The target is an SMI1/KNR4 family protein from an unclassified Streptomyces.

Target sequence: MSSISRLKLVLPPPTAGGDFIDGEEVWGPGDTERPHDYKSFVAIYGGGEIDEYVAVLKPPVPGSPYGDLSLDCDHFIPHEEQVDLAAKSPGGVAPRLILFASTASGDGVYWLACGEAEEWRVVVWRRQSAYGESRWIFFDGGMIDFILSVLEGDSEPFSMVGLGEGPHEFTSWRDL

Starting binder sequence: PIVRVDAFKTPRGGVRLELFAGSDNVGGPADLPADPSDDEIRAAAAELAAQYPEATDYVLERIF

Predicted structure:
Amino acid sequence: MSSISRLKLVLPPPTAGGDFIDGEEVWGPGDTERPHDYKSFVAIYGGGEIDEYVAVLKPPVPGSPYGDLSLDCDHFIPHEEQVDLAAKSPGGVAPRLILFASTASGDGVYWLACGEAEEWRVVVWRRQSAYGESRWIFFDGGMIDFILSVLEGDSEPFSMVGLGEGPHEFTSWRDL
Amino acid sequence: PIVRVDAFKTPRGGVRLELFAGSDNVGGPADLPADPSDDEIRAAAAELAAQYPEATDYVLERIF
């Protein structure tokens, strides 16, 4: 069973479906790549919120006023945290971060844009972390697998805990 | 003690503020609508910090 098919079992998509995306240019300026699992998520769910907590960003879409993708991230990461990320990265150089989700606690969820888009991994930067814990939480997989790990209780990468307890609800920004 | 007010953007373009004494969340959230001015953010931070009687001062940390 594909990851997106598994996701639909635990997170019902909106009745009206996801966002219609016309052309590749809407994903960003030029030929900006994005992983296929993200494009599938947008097509099936659209931009919106999981459990009123995790917001998944999307391209500009008529009737969906929030969460537009930006090449300029609104989620500013302090310099010390950027240095820490580089130290934790292969070769001491952090990959480019691409924001695709955020939380109501101010956490950021990014792709590590290294290599082919289909192989990008996920990292969370937590606005807060428990005493003694790093703010960076790495996940060895793509976006849909990451969301599944959170909703199925296999990881707790965010400032808020308990997101692994169902049932889960997706709220499309087109339905607000 | 000196407390910290974090201000961060929410996905719908608003700004959320939370008050911390060290690592402890001691106040908030306070929510501002989309595109608040710098003065509105500073005023909300001051009001939030004033609700914590042990605070002698506060610092505002904006994550945007």

Every structure and every effect on binding described here is a computed prediction, not a measurement.

## Variant 1: S23D

Problem: The binder's loop residue Ser23 has no steady contact with the target. How would you describe the impact of S23D on binding?

Solution: Negligible, by prediction, so the starting design remains the reference, the best design so far. Asp23 only grazes target Tyr131.

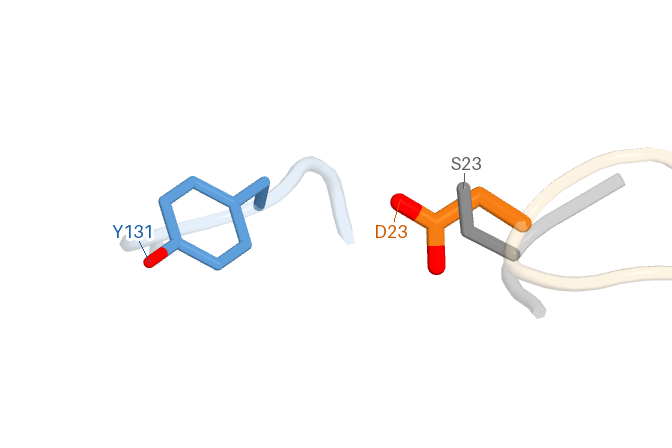
S23D beside target Tyr131, with the old side chain gray, the new one orange and the target blue. Dashes in these pictures mark polar contacts in a single prediction; a bond that most other predictions lack is treated as absent in the text.

## Variant 2: F8W, K9H, R12F

Problem: Binder Phe8 rests on target Ser105, Gly106 and Arg127, while its neighbor Lys9 is unengaged. Binder Arg12 forms a salt bridge with target Glu49 and lies against Tyr66 and Leu176. Would F8W, K9H and R12F be worth keeping?

Solution: No, predicted binding declines sharply, and the binder cannot be placed reliably. Crowding at position 8 or the loss of arginine's charge could be responsible.

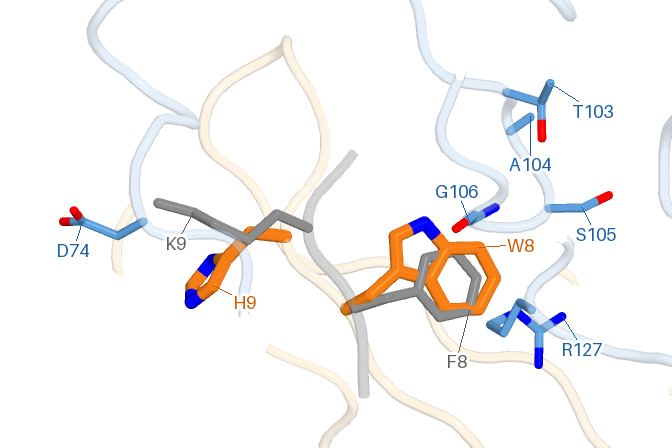
F8W and K9H with target residues including Ser105, Gly106 and Arg127.

## Variant 3: I63F

Problem: Ile63, in the binder's tail, sits against target Phe76, Trp125 and Arg127. Which direction does affinity move with I63F?

Solution: Upward in the prediction, making this the reference. Phe63 retains the contacts with Trp125 and Arg127 and forms a hydrogen bond to Phe76, backbone to backbone. Its broad ring probably suits these aromatic and arginine neighbors.

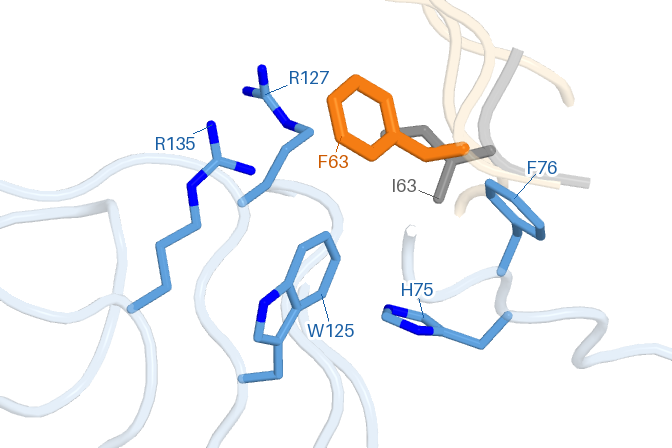
I63F among target residues including Phe76, Trp125 and Arg127.

## Variant 4: R16Y

Problem: Arg16, on the binder's second strand, hydrogen-bonds to the backbone of target Ala104. What impact does R16Y have on binding?

Solution: A negative one is predicted. Tyr16 finds no lasting contact, perhaps because its rigid ring cannot follow arginine's path to the backbone.

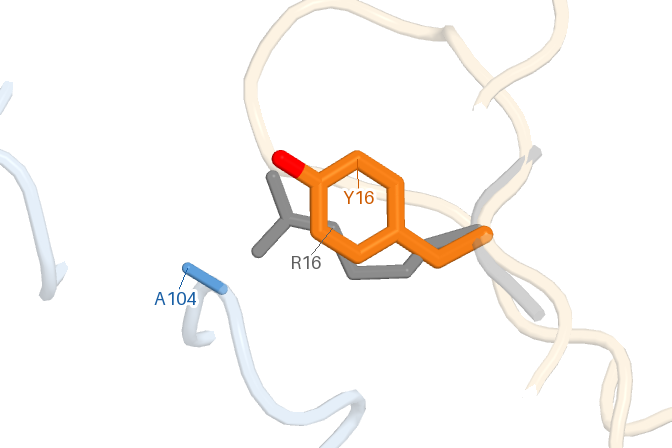
R16Y near target Ala104.

## Variant 5: D6G, F8E, R62L

Problem: Binder Asp6 forms a salt bridge with target Arg127 and a hydrogen bond with Gln128. Binder Phe8 covers target Ser105, Gly106 and Arg127, and binder Arg62 brushes target Phe76. Are D6G, F8E and R62L worth adopting?

Solution: No, modelled binding declines and the binder shifts. Gly6 skims target Phe76, Glu8 hydrogen-bonds to target His75, and Leu62 is unengaged. Binder Pro11 and Glu18 gain contacts, while Phe20 and Phe63 lose some. Removing two partners of Arg127 plausibly unseats the binder.

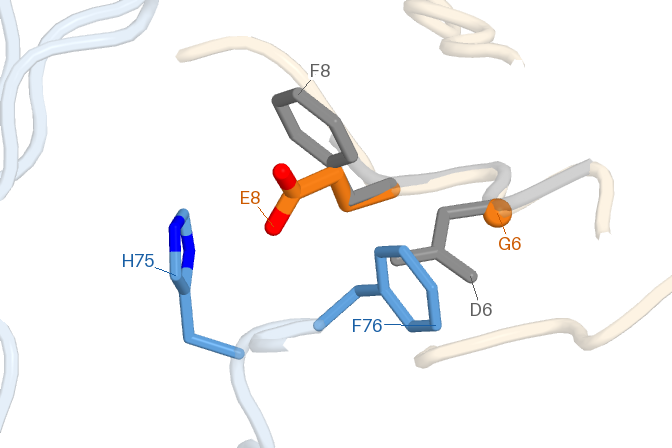
F8E and D6G near target His75 and Phe76, with the old binder laid onto the new pose.

## Variant 6: F64R

Problem: The binder's last residue, Phe64, lightly touches target Asp74 and Phe76. Which way does affinity move with F64R?

Solution: Downward, as computed. Arg64 lies against target His75 and Gly108 and hydrogen-bonds to the backbones of Gly106 and Asp107, but binder Phe63 loses its backbone bond to target Phe76. The new contacts may pull the tail out of place.

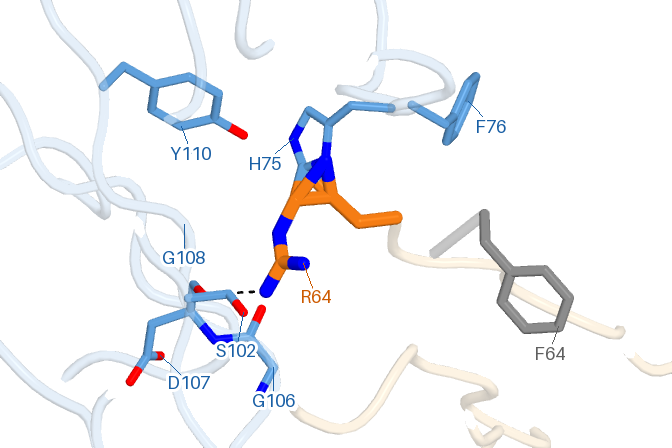
F64R with target residues including His75, Phe76, Gly106 and Asp107.

## Variant 7: R16I

Problem: Binder Arg16 donates a hydrogen bond to the backbone of target Ala104. How would you describe the impact of R16I?

Solution: Negative for predicted binding. Ile16 makes no steady contact and has no side-chain donor. Together with R16Y, this suggests that the hydrogen bond matters.

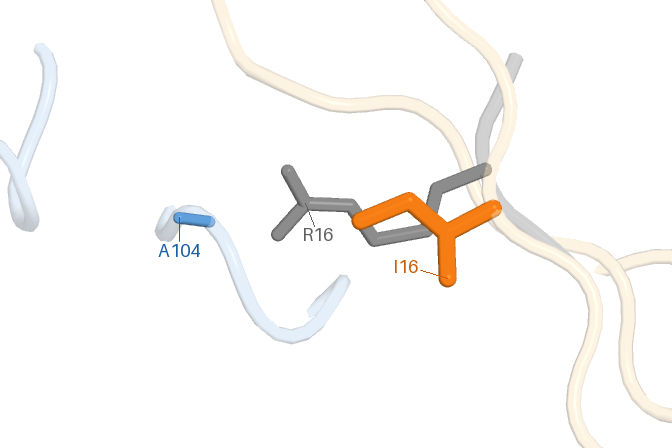
R16I near target Ala104.

## Variant 8: V5I, Q51E, F63I

Problem: Binder Val5 and Gln51 have no steady target partners, while Phe63 meets target Trp125, Arg127 and the Phe76 backbone. Would V5I, Q51E and F63I be worth keeping?

Solution: No, binding is expected to decline. Ile5 and Glu51 remain unengaged, and Ile63 keeps the same contacts, backbone bond included, so contacts alone do not explain the drop. Loss of the ring is a likely cause, given variant 3.

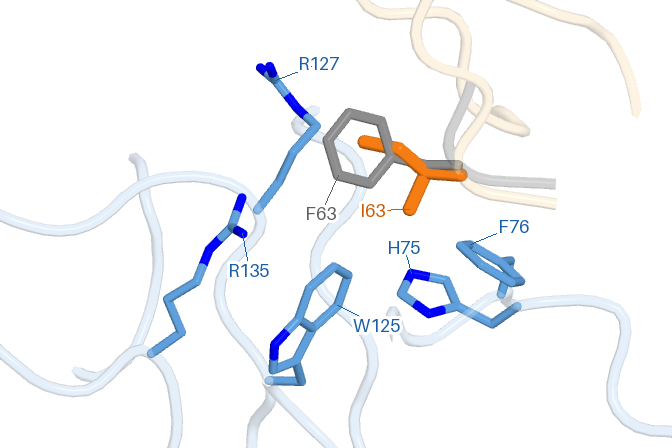
F63I among target residues including Phe76, Trp125 and Arg127.

## Variant 9: D6P

Problem: Asp6, on the binder's first strand, pairs with target Arg127 and hydrogen-bonds to Gln128. Where does affinity go with D6P?

Solution: Downward in the model. Pro6 merely brushes both residues, and binder Phe20 loses touch with Gln128. Proline cannot form the salt bridge and may also distort the strand.

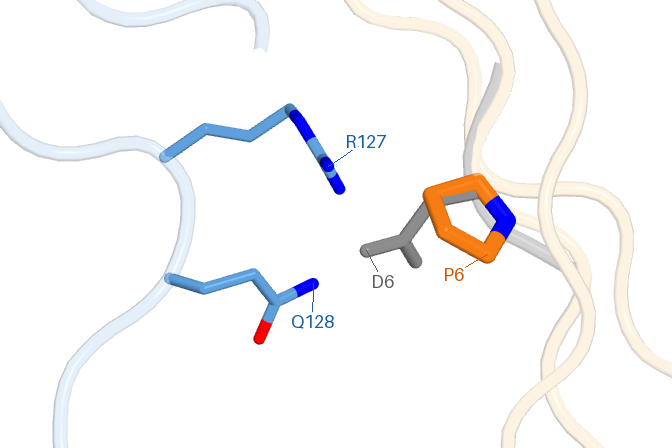
D6P beside target Arg127 and Gln128.

## Variant 10: P11S

Problem: Pro11, in a binder loop, nestles against target Ala55, Thr103 and Ala104. What is the impact of P11S on binding?

Solution: Negligible, as predicted, and the reference keeps proline. Ser11 makes glancing contacts with target residues including Glu49, Ala55 and Trp173, suggesting that another small side chain is tolerated.

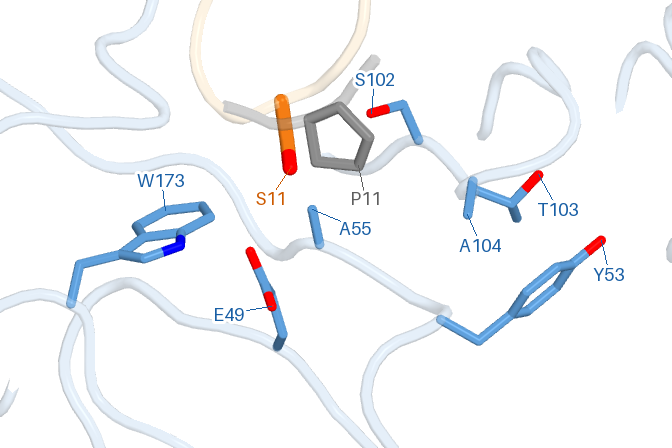
P11S with target residues including Ala55, Thr103, Ala104 and Trp173.

## Variant 11: F8M, R12I, R16E

Problem: Binder Phe8 rests on target Ser105, Gly106 and Arg127. Binder Arg12 engages target Glu49 and Tyr66, and binder Arg16 bonds to target Ala104. Are F8M, R12I and R16E worth adopting?

Solution: No, predicted binding falls steeply, and no dependable bound arrangement emerges. As in variant 2, Phe8 and Arg12 disappear together, which hints at their importance without isolating either. Losing Arg16 probably adds to the cost.

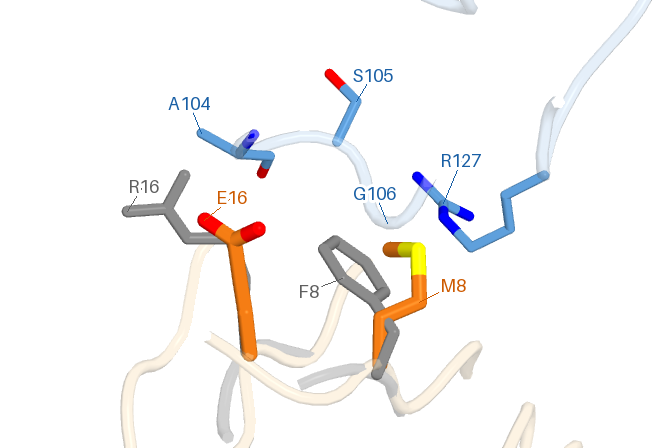
F8M and R16E near target Ala104, Ser105, Gly106 and Arg127, with the variant laid onto the earlier pose.

## Variant 12: F63E

Problem: Binder Phe63 lies against target Trp125 and Arg127 and bonds to the Phe76 backbone. Which direction does affinity move with F63E?

Solution: Downward, by prediction. Glu63 keeps only the packing against Arg127, with no salt bridge. This patch seems to prefer a large nonpolar surface to a complementary charge.

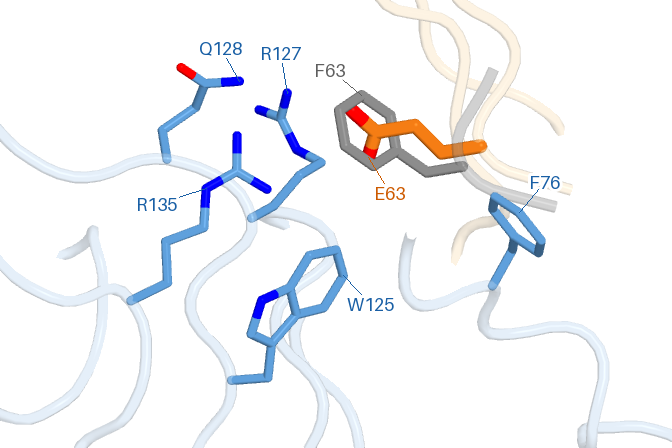
F63E among target residues including Phe76, Trp125 and Arg127.

## Variant 13: F20L, S23D, A43E

Problem: Phe20, on the binder's second strand, leans on target Gln128, while binder Ser23 and Ala43 are unengaged. How would you describe the impact of F20L, S23D and A43E?

Solution: Positive for predicted binding, and all three replacements enter the reference. Leu20 still meets Gln128, and Glu43, in the helix, has no steady partner. Asp23 bonds through its backbone to Gln128, lies against target Tyr131 and hydrogen-bonds to that residue's backbone. Binder Asn25 gains a bond to Gln128 and binder Asp6 packs against target Arg127, though binder Arg4 nears the similarly charged target Arg135. Since S23D alone changes little, the smaller leucine may help the loop settle.

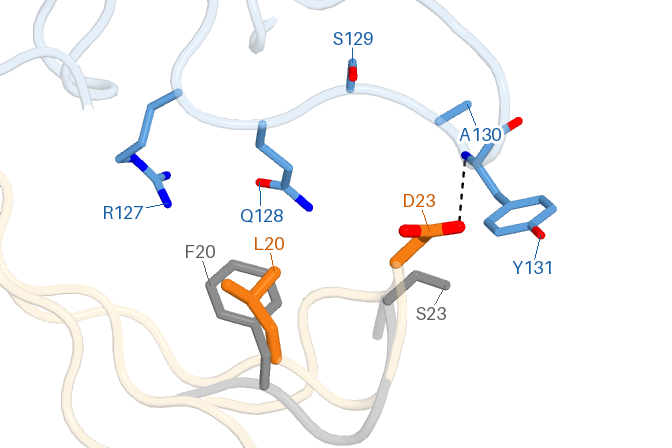
S23D and F20L beside the target stretch from Arg127 to Tyr131.

## Variant 14: G27A, Q51E, R62L

Problem: Gly27 in the binder's third strand and Gln51 in its helix lack steady contacts, while binder Arg62 grazes target Phe76. Would G27A, Q51E and R62L be worth keeping?

Solution: Yes, computed binding improves, and this becomes the reference. The contacts do not explain why: Ala27 and Glu51 are unengaged, Leu62 only grazes Phe76, and binder Asp23 stops packing against target Tyr131. A steadier fold or less positive charge might help. Q51E and R62L also appear in earlier losing combinations, so no single replacement earns the credit.

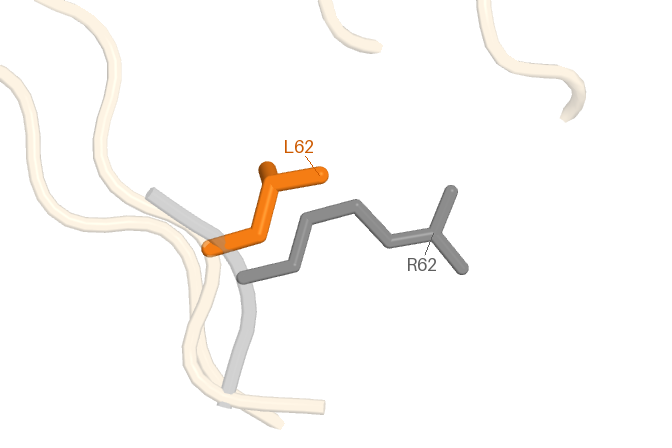
R62L, with no target residue close enough to be drawn.

## Variant 15: E18L, L20V, D23N

Problem: Binder Glu18 forms a salt bridge with target Arg127, binder Leu20 leans on target Gln128, and binder Asp23 engages target Gln128, Ala130 and Tyr131. Which way does affinity move with E18L, L20V and D23N?

Solution: Downward, as modelled. Leu18 and Val20 make only faint contacts, and Asn23 holds Gln128 and Ala130 but not Tyr131. Binder Asn25 loses its bond to Gln128, and target Ala104 trades binder Pro11 for Phe8. The lost salt bridge and hydrogen bonds probably share the blame.

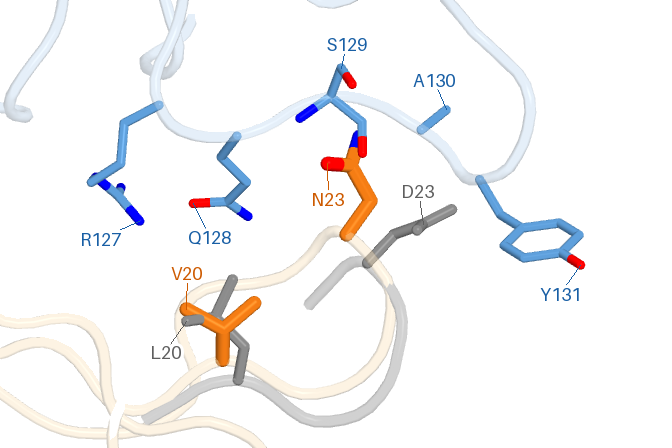
D23N and L20V beside the target stretch from Arg127 to Tyr131.

## Variant 16: L20F, F63I, F64R

Problem: Binder Leu20 meets target Gln128. In the binder's tail, Phe63 rests on target Trp125 and Arg127, and Phe64 skims target Phe76. What impact do L20F, F63I and F64R have?

Solution: A strongly negative one on predicted binding. Phe20 and Ile63 keep the same partners, and Arg64 brushes target His75 and Phe76. Binder Asp6 stops packing against Arg127, while binder Arg4 leaves the vicinity of target Arg127 and Arg135. These modest changes hardly explain so large a drop, though variants 3 and 6 point to the tail replacements.

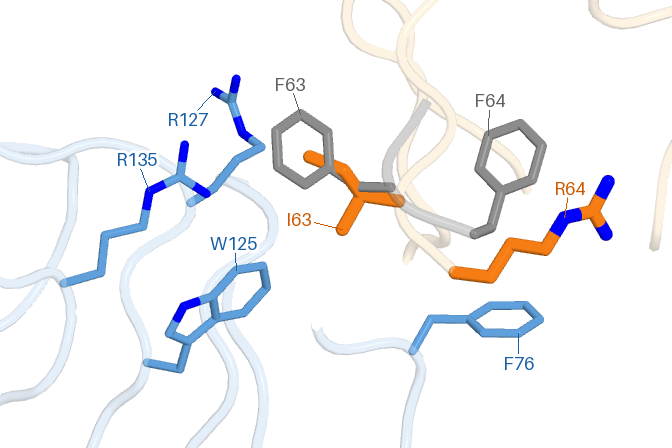
F63I and F64R with target Phe76, Trp125, Arg127 and Arg135.

## Variant 17: A34P, I41V, A46R

Problem: Ala34 in a binder loop and Ile41 and Ala46 in its helix make no steady target contact. Are A34P, I41V and A46R worth adopting?

Solution: Not especially; predicted binding barely changes, and the reference stands. The likely reason is that the new residues do not engage the target either.

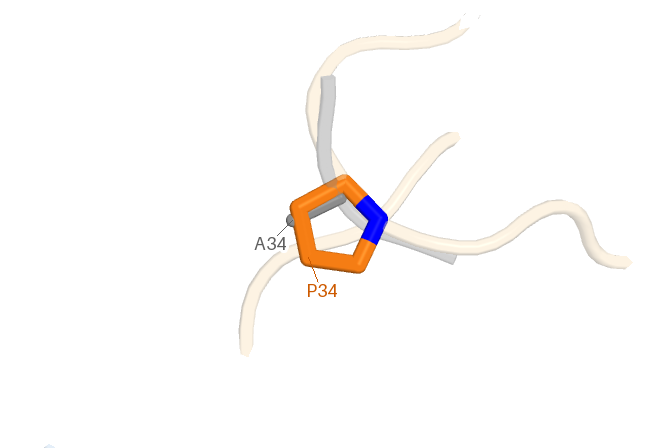
A34P, with no target residue near enough to show.

## Variant 18: A30V

Problem: Ala30, on the binder's fourth strand, has no lasting target partner. Which direction does affinity move with A30V?

Solution: Nowhere much; predicted affinity stays about level, and the reference keeps alanine. Val30 is likewise unengaged, so its extra bulk probably matters little.

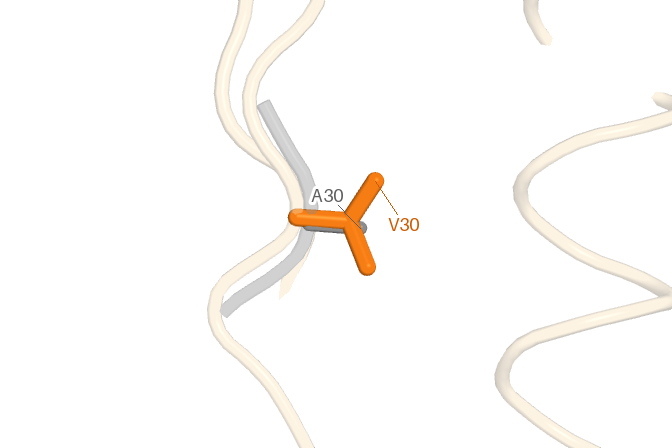
A30V, with no target residue close enough to be drawn.

## The resulting design

The best design overall is variant 14, which carries F20L, S23D, G27A, A43E, Q51E, R62L and I63F. It is predicted to bind far better than the start, with a confidently modelled interface.

Final binder sequence: PIVRVDAFKTPRGGVRLELLAGDDNVAGPADLPADPSDDEIREAAAELAAEYPEATDYVLELFF

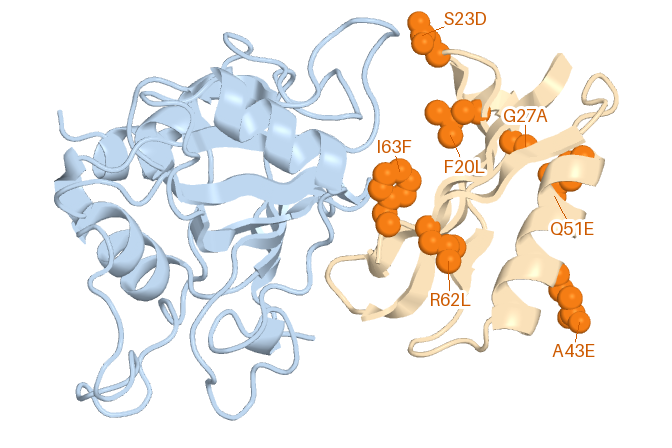
The whole final complex, with the target pale blue, the binder pale orange and side chains that differ from the start as orange spheres.

## What does this target want from a binder?

The predictions favor surrounding target Arg127 with acidic side chains at binder positions 6 and 18 and phenylalanines at 8 and 63, the latter also meeting target Trp125. They favor arginine at binder position 16 for the backbone of target Ala104, and probably at 12 for target Glu49. Single replacements support Asp6, Arg16 and Phe63, whereas the case for Phe8, Arg12 and Glu18 rests on combinations.

Along the target loop from Gln128 to Tyr131, the favored binder offers Leu20 for packing, with Asp23 and Asn25 for hydrogen bonds. Binder position 11 accepts proline or serine, and the replacements tried at 30, 34, 41 and 46 make little difference.

The predictions disfavor stripping away the partners of target Arg127, replacing binder Phe8 and Arg12 together, and putting glutamate at 63 or arginine at 64, even when that arginine makes new contacts.